The site on this MazF toxin, from the Bacteroidota/Chlorobiota group, offers a strand edge with backbone groups to satisfy, flanked by hydrophobic side chains and a few charges. A binder has to pair with that edge and cover the nonpolar surface without stranding polar groups. The starting design is a 68-residue minibinder. All structures and effects here are computed, and none has been confirmed by experiment.

Target sequence: MKSGNIVLIPLPQSDSTIKRRPALLLKQMPPFNDWLLCGISTQIQQKVDGFDRLLESDANYFPQTGLQRTSLIRLGFLAVVPKIQIIGSIGEIPDELLKELLQTLSDFIQPV

Starting binder: SSLEERKREAKERVERMAEETGARSARLVFLENGPMLVLDMRPPDEAAGRAALVAFMRYAYEIIRAFQ

This is the structural model for those sequences.
Amino acid sequence: MKSGNIVLIPLPQSDSTIKRRPALLLKQMPPFNDWLLCGISTQIQQKVDGFDRLLESDANYFPQTGLQRTSLIRLGFLAVVPKIQIIGSIGEIPDELLKELLQTLSDFIQPV
Amino acid sequence: SSLEERKREAKERVERMAEETGARSARLVFLENGPMLVLDMRPPDEAAGRAALVAFMRYAYEIIRAFQ
Repeated sequence: MKSGNIVLIPLPQSDSTIKRRPALLLKQMPPFNDWLLCGISTQIQQKVDGFDRLLESDANYFPQTGLQRTSLIRLGFLAVVPKIQIIGSIGEIPDELLKELLQTLSDFIQPV
Repeated sequence: SSLEERKREAKERVERMAEETGARSARLVFLENGPMLVLDMRPPDEAAGRAALVAFMRYAYEIIRAFQ
């Protein structure tokens, strides 16, 4: 597993059930190498312009993502999980897109 | 138990962090294989979202160390 992989994680729902959901691995966290990740949703109407990123099903890289339909990378939906909780990788995004997403987060946390 | 009390207190602390920073929500969930910290920072303004992200990263570090 590496940054830019799309993985399945167990995500608790409000009714206490747990569902497997896709997520993007962003960065391993010191000192125990837990993963910072962000959620992936099919609710594309939730997109925050200039922040979230749309993964369109007709993009050349889309087959490598392992996703079934146009999806939204939600940079505002973050989690930190131990590596053991990651079920497995289903695909990946291009390194350049990963770099852009990480830059967007970094710019967001910098003071004006 | 003492462990269950520590877990409950940590969950409440995480939820308060979201309220104090203006994040939409934050949750700490204990799965069989350890803690998971989740943040939804769709705030009404950018400053609140920045504060939530900074607090989230600090709490993630603390929680992971405390319940490793």

Substitutions are always in the binder, and each candidate is made from the template, the best design so far.

## Candidate 1

L to Y at position 39 changes a second-strand residue whose backbone pairs with target L78. Model output shows greatly impaired binding. The backbone bond survives, so the contacts do not explain the loss; the ring may fit poorly in leucine's space.

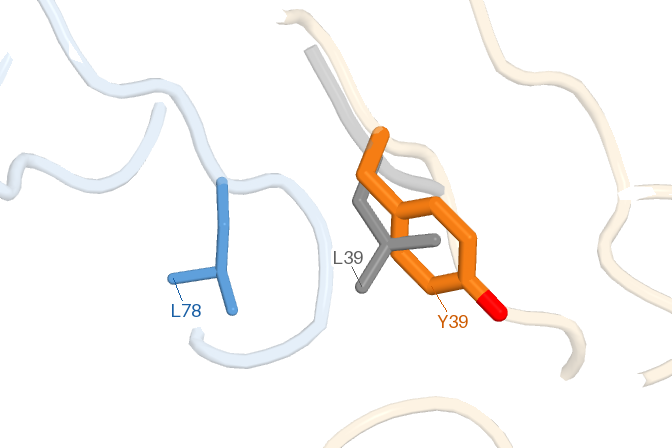
L to Y at position 39 beside target L78, with the old side chain gray, the new one orange and the target blue. In every panel, a dashed line is a polar contact in that particular model; a bond that most other predictions lack is treated as absent in the text.

## Candidate 2

R to N at position 42 and E to D at position 46 alter loop residues that respectively sit near the like charge of target R74 and touch target F108. This form is predicted to perform on a par with the template. Neither new residue holds a steady contact, so relieved repulsion may offset lost packing, or both may matter little.

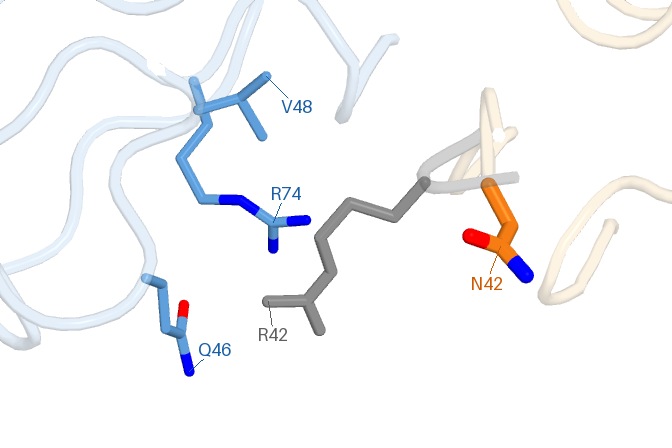
R to N at position 42, with target Q46, V48 and R74.

## Candidate 3

F to E at position 56 and I to V at position 64 lie in the second helix. F56 covers target L78, A79 and V80, while I64 meets target D34 and V80. The variant is predicted to bind far worse. The model cannot place it reliably, plausibly because a charge now faces nonpolar surface, though neither substitution is tested alone.

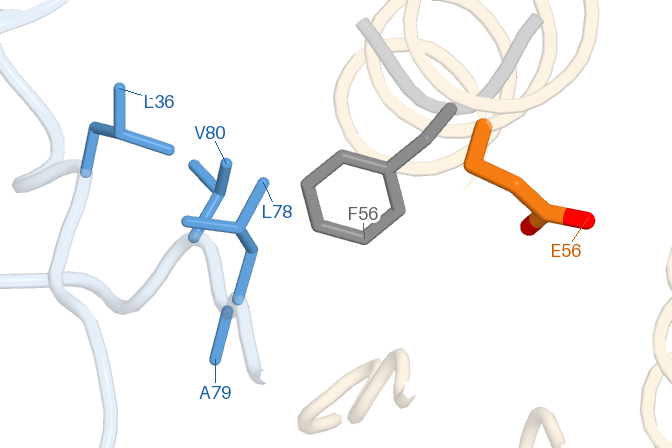
F to E at position 56, with target L36, L78, A79 and V80.

## Candidate 4

M to Y at position 36 and L to S at position 37 change strand residues that respectively rest on target V81 and pair with target V80. Modelled binding falls steeply. Y36 adds a hydrogen bond to the backbone of target P10, and S37 keeps the pairing. Ring bulk or the loss of leucine's support could outweigh the gain.

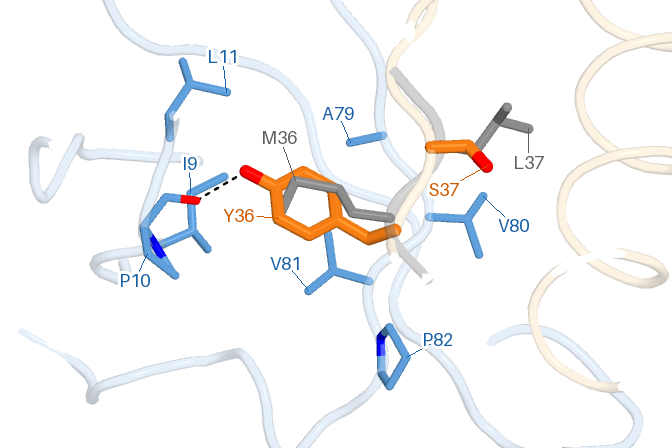
M to Y at position 36 and L to S at position 37, with target P10, A79, V80 and V81.

## Candidate 5

M to F at position 36 replaces only the side chain resting on target V81. This form performs worse than the template in prediction. F36 reaches target I9 through P12 as well as V81, yet the wider contact does not pay. Flexible methionine may fit here better than either aromatic ring.

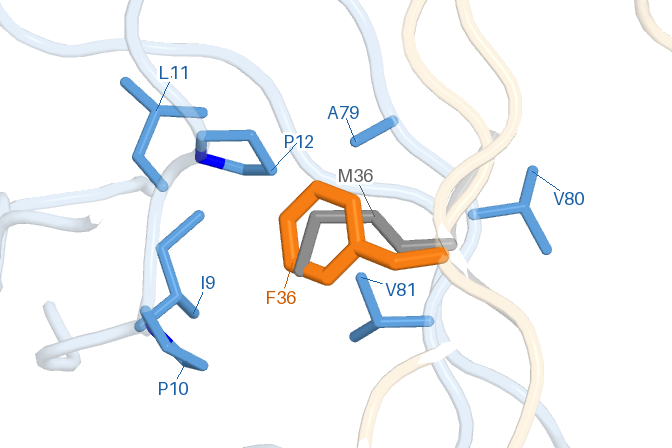
M to F at position 36, with target I9 through P12 and V81.

## Candidate 6

M to V at position 41 alters a loop residue that touches target F51, G76 and F108 and bonds to the G76 backbone. The variant is expected to bind worse. V41 keeps its hold on G76 but loses both aromatic partners, probably because it is too short.

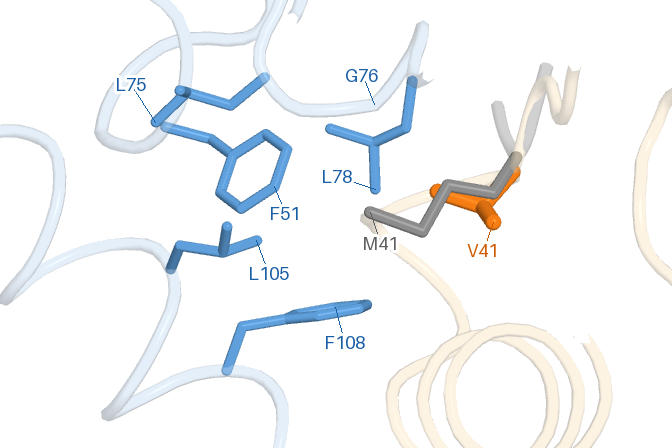
M to V at position 41, with target F51, G76 and F108.

## Candidate 7

I to S at position 64 replaces the helix residue lying against target D34 and V80. Model output shows greatly improved binding. S64 only grazes target P31, F32 and D34. A small polar group likely suits the neighboring carboxylate better than a bulky hydrocarbon does. This becomes the template.

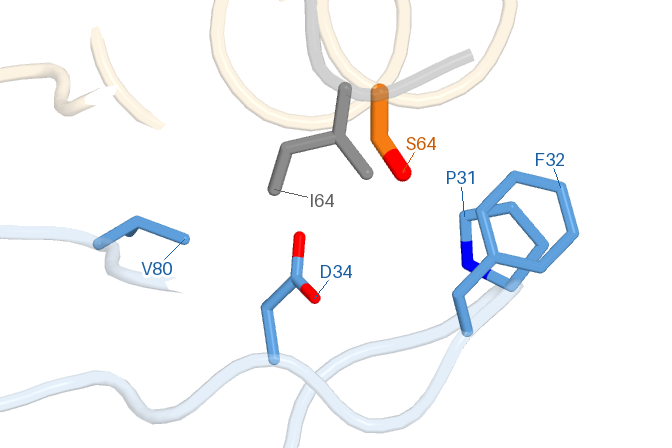
I to S at position 64, with target P31, F32, D34 and V80.

## Candidate 8

M to L at position 41 and D to L at position 45 both lie in the loop. M41 touches target F51, G76 and F108, whereas D45 just brushes F108. The pair is predicted to outperform the template. L41 keeps G76 and F108, and L45 settles against target V48, F51 and F108. Covering this patch with hydrocarbon probably helps, though the credit cannot be divided. Both substitutions carry forward.

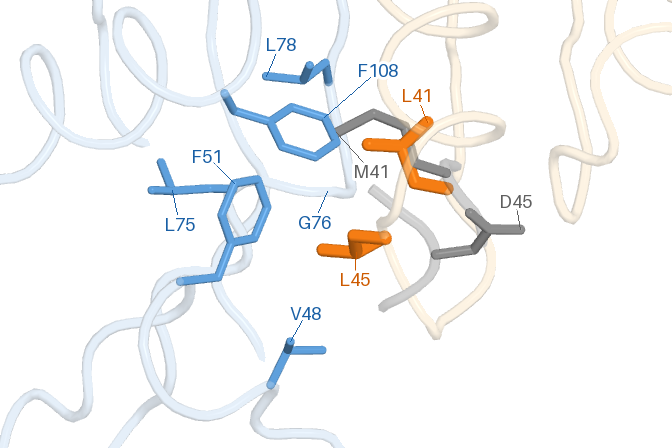
M to L at position 41 and D to L at position 45, with target V48, F51, G76 and F108.

## Candidate 9

A to I at position 60 enlarges a helix residue facing target V80. The variant binds far worse in the model. I60 still meets V80, but binder M57 loses target L36 and binder Y61 loses target P30, suggesting that the bulk displaces the helix.

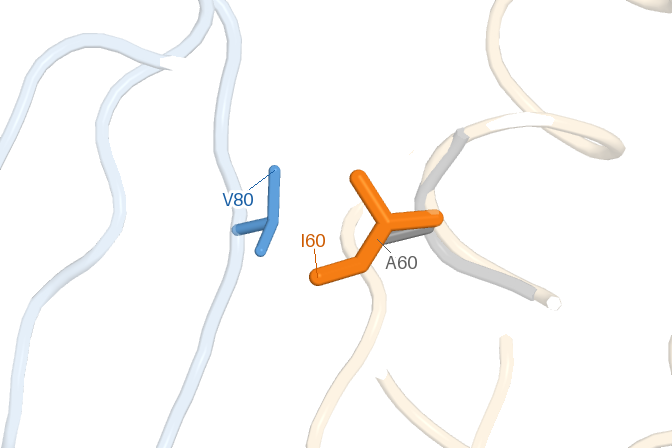
A to I at position 60, with target V80.

## Candidate 10

G to D at position 49 adds a side chain where the helix scarcely reaches target F108. Predicted binding is impaired. D49 now lies against F108, where a carboxylate probably sheds water without finding a partner.

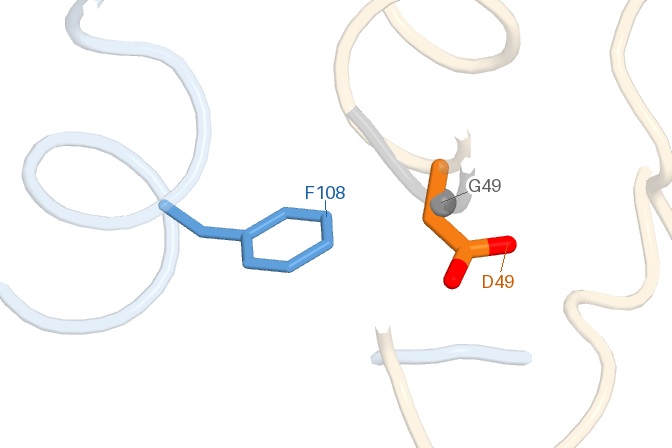
G to D at position 49, with target F108.

## Candidate 11

R to K at position 50 and F to V at position 56 change the helix. R50 bonds to the backbone of target I109 and touches I109 and P111; F56 covers target L78 through V80. The computed performance is far below the template's. K50 bonds to the backbone of target F108 instead, while V56 has no lasting contact. The missing ring is the likelier cause, though not an isolated one.

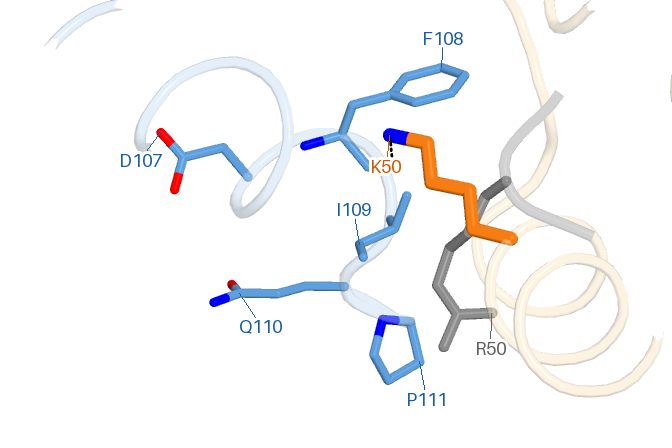
R to K at position 50, with target F108, I109, Q110 and P111.

## Candidate 12

D to Q at position 40 alters a strand residue that forms a salt bridge with target R74 and touches target F77. A to V at position 60, facing target V80, accompanies it. The variant is predicted to bind worse. Q40 keeps F77 but loses the bridge, and V60 stays on V80 while binder Y61 again loses target P30. Lost charge pairing and crowding could each contribute.

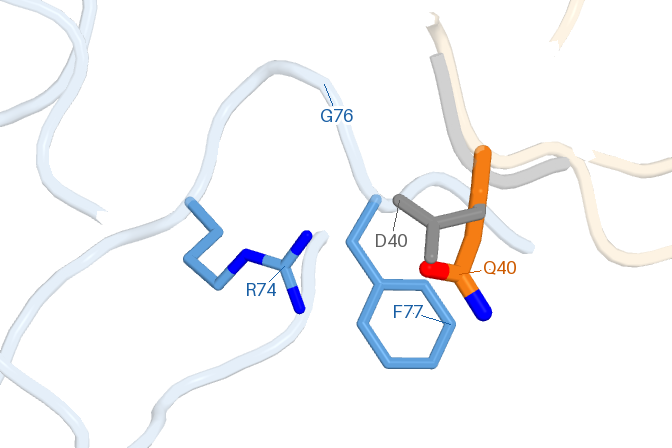
D to Q at position 40, with target R74, G76 and F77.

## Candidate 13

G to K at position 34 and L to N at position 39 change residues whose backbones bond to target Q85 and L78, respectively. Model output shows severely impaired binding. K34 loses its bond, perhaps because the loop needs glycine's flexibility. N39 stays paired but puts a polar group in what may be a nonpolar space.

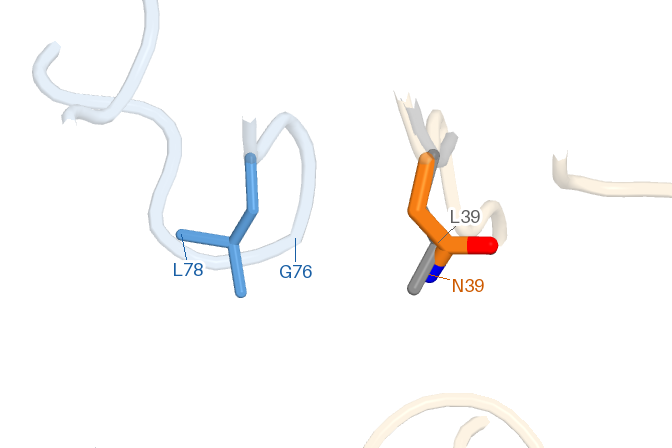
L to N at position 39, with target G76 and L78.

## Candidate 14

L to F at position 39 again changes the residue paired with target L78. This form is predicted to perform far worse than the template. F39 keeps the bond and adds packing on L78, so the contacts offer no explanation. Together with the tyrosine and asparagine results, this suggests that leucine's shape and nonpolar character both matter.

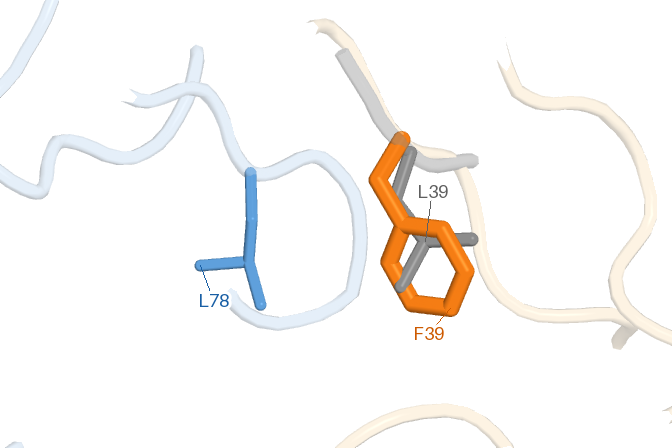
L to F at position 39, with target L78.

## Candidate 15

R to Q at position 27 alters a first-strand residue that bonds to the backbone of target P12. The variant is expected to bind about as well. Q27 rests on P12 instead, so the hydrogen bond appears dispensable. The template keeps R27.

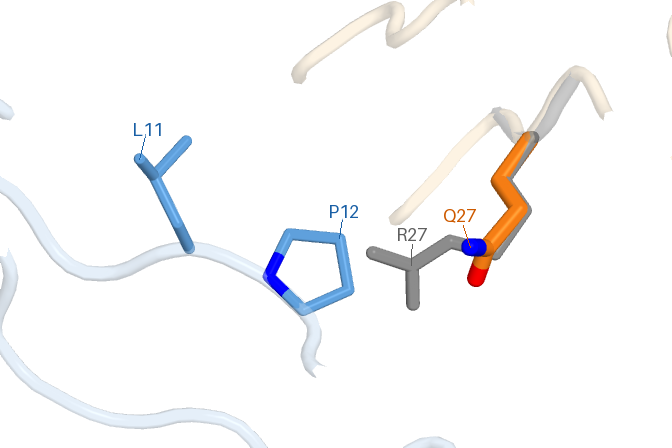
R to Q at position 27, with target L11 and P12.

## Candidate 16

R to W at position 27 and F to W at position 56 replace the residues bonding to target P12 and covering target L78 through V80. Modelled binding drops sharply. W27 touches target P12 and F77, and W56 adds target L36, but binder M57, Y61 and Q68 lose contacts. The larger ring at 56 may push the helix away, although W27 could share responsibility.

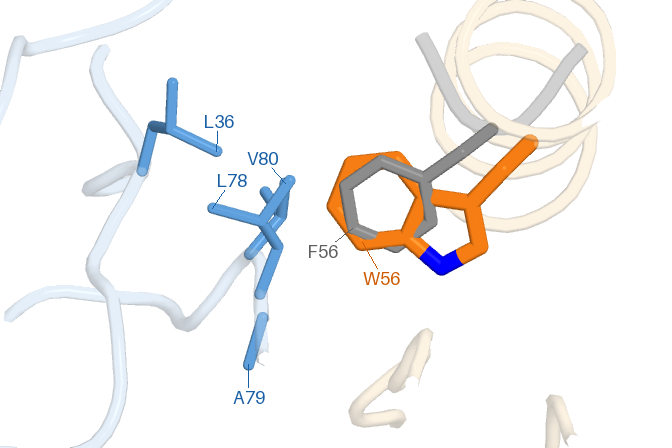
F to W at position 56, with target L36, L78, A79 and V80.

## Candidate 17

L to P at position 37 changes the residue paired with target V80, and L to D at position 45 changes the one covering target V48, F51 and F108. The prediction falls far short of the template. P37 keeps a backbone bond to V80, but proline has no amide hydrogen and may distort the strand. D45 gives up nearly all of the patch, another plausible cost.

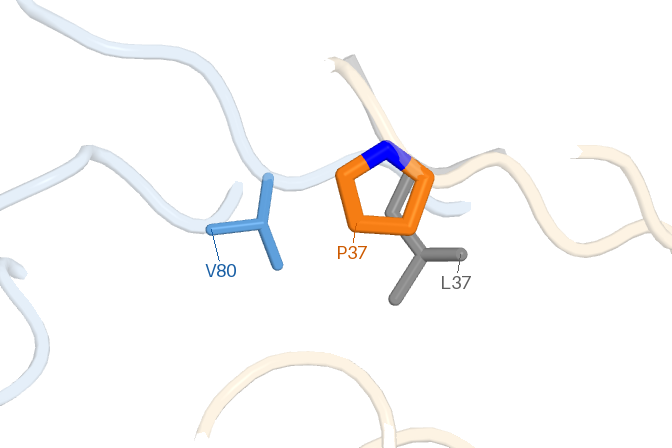
L to P at position 37, with target V80.

## Candidate 18

G to Q at position 49 and L to V at position 53 lie in the helix. G49 brushes target F108, and L53 rests on target F108 and I109. The variant is predicted to bind better. Q49 still hardly reaches the target, while V53 adds target L78 and binder R50 gains F108. Valine may let the helix seat closer, and glutamine may stabilize it more than glycine does. Both join the template, their effects unseparated.

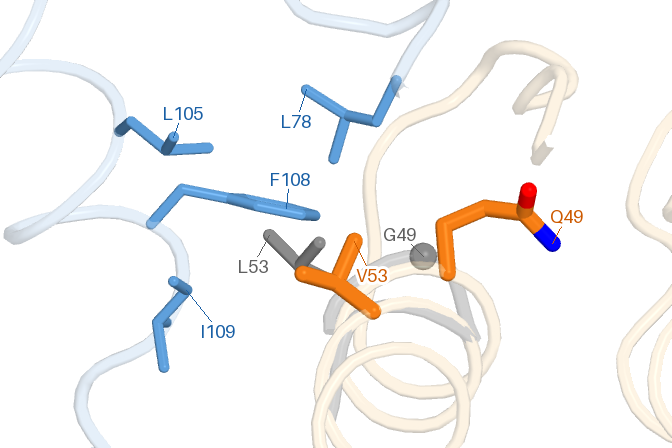
L to V at position 53 and G to Q at position 49, with target L78, F108 and I109.

## Candidate 19

Q to F at position 49 and M to Y at position 57 replace residues that respectively graze target F108 and touch target L36. Model output shows much weaker binding. F49 gains nothing, and Y57 adds target M29, but binder V53 loses target L78 and F108 and binder L45 loses target V48. One or both rings probably disturb the fit.

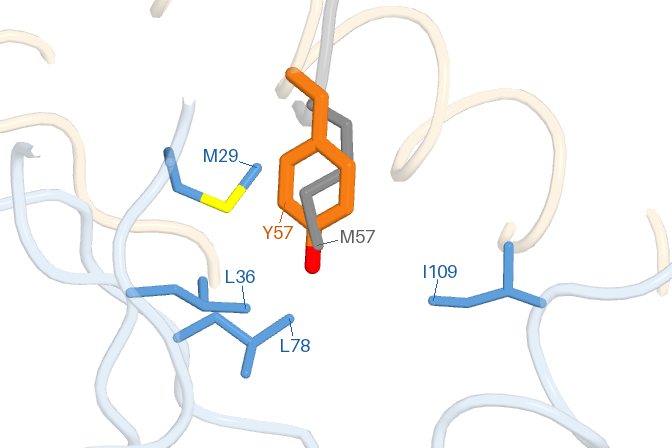
M to Y at position 57, with target M29, L36, L78 and I109.

## What the target wants

The best design is candidate 18, predicted to bind far better than the start, with a confidently modelled interface. It carries L41, L45, Q49, V53 and S64, the last now hydrogen-bonded to target D34.

Final binder: SSLEERKREAKERVERMAEETGARSARLVFLENGPMLVLDLRPPLEAAQRAAVVAFMRYAYEISRAFQ

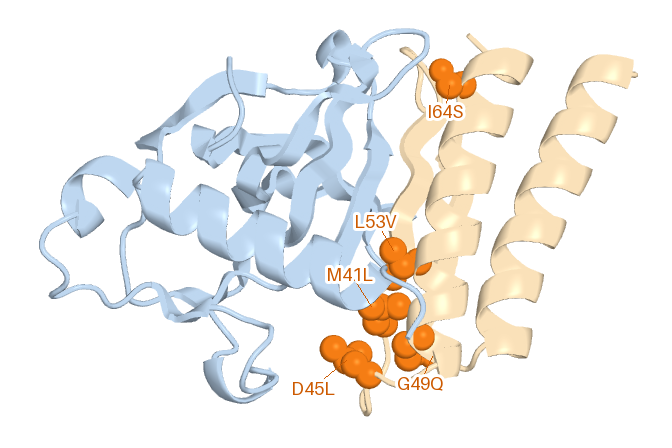
The final complex, with the target pale blue, the binder pale orange and the side chains that differ from the start as orange spheres.

The predictions favor a binder whose backbone at 37, 39 and 41 pairs with target V80, L78 and G76, with leucine at each position. They favor keeping flexible M36 against target V81, G34 bonded to target Q85, and D40 opposite target R74. The target's nonpolar patch of V48, F51 and F108 suits binder L41 and L45.

Along the helix, the models prefer V53 and F56 over target L78 and its neighbors, a small A60 facing target V80, and a small polar S64 beside target D34, with R50 reaching the target's C-terminal backbone. The preferences at 34, 37, 40, 45, 50, 53 and 56 rest on paired substitutions and are less certain. Positions 27, 42 and 46 appear more tolerant.

The predictions argue against aromatic rings at 36 or 39, a shortened side chain at 41, bulk at 60 or 64, and acidic groups against nonpolar target surface. Close fit appears to count for more than added contact.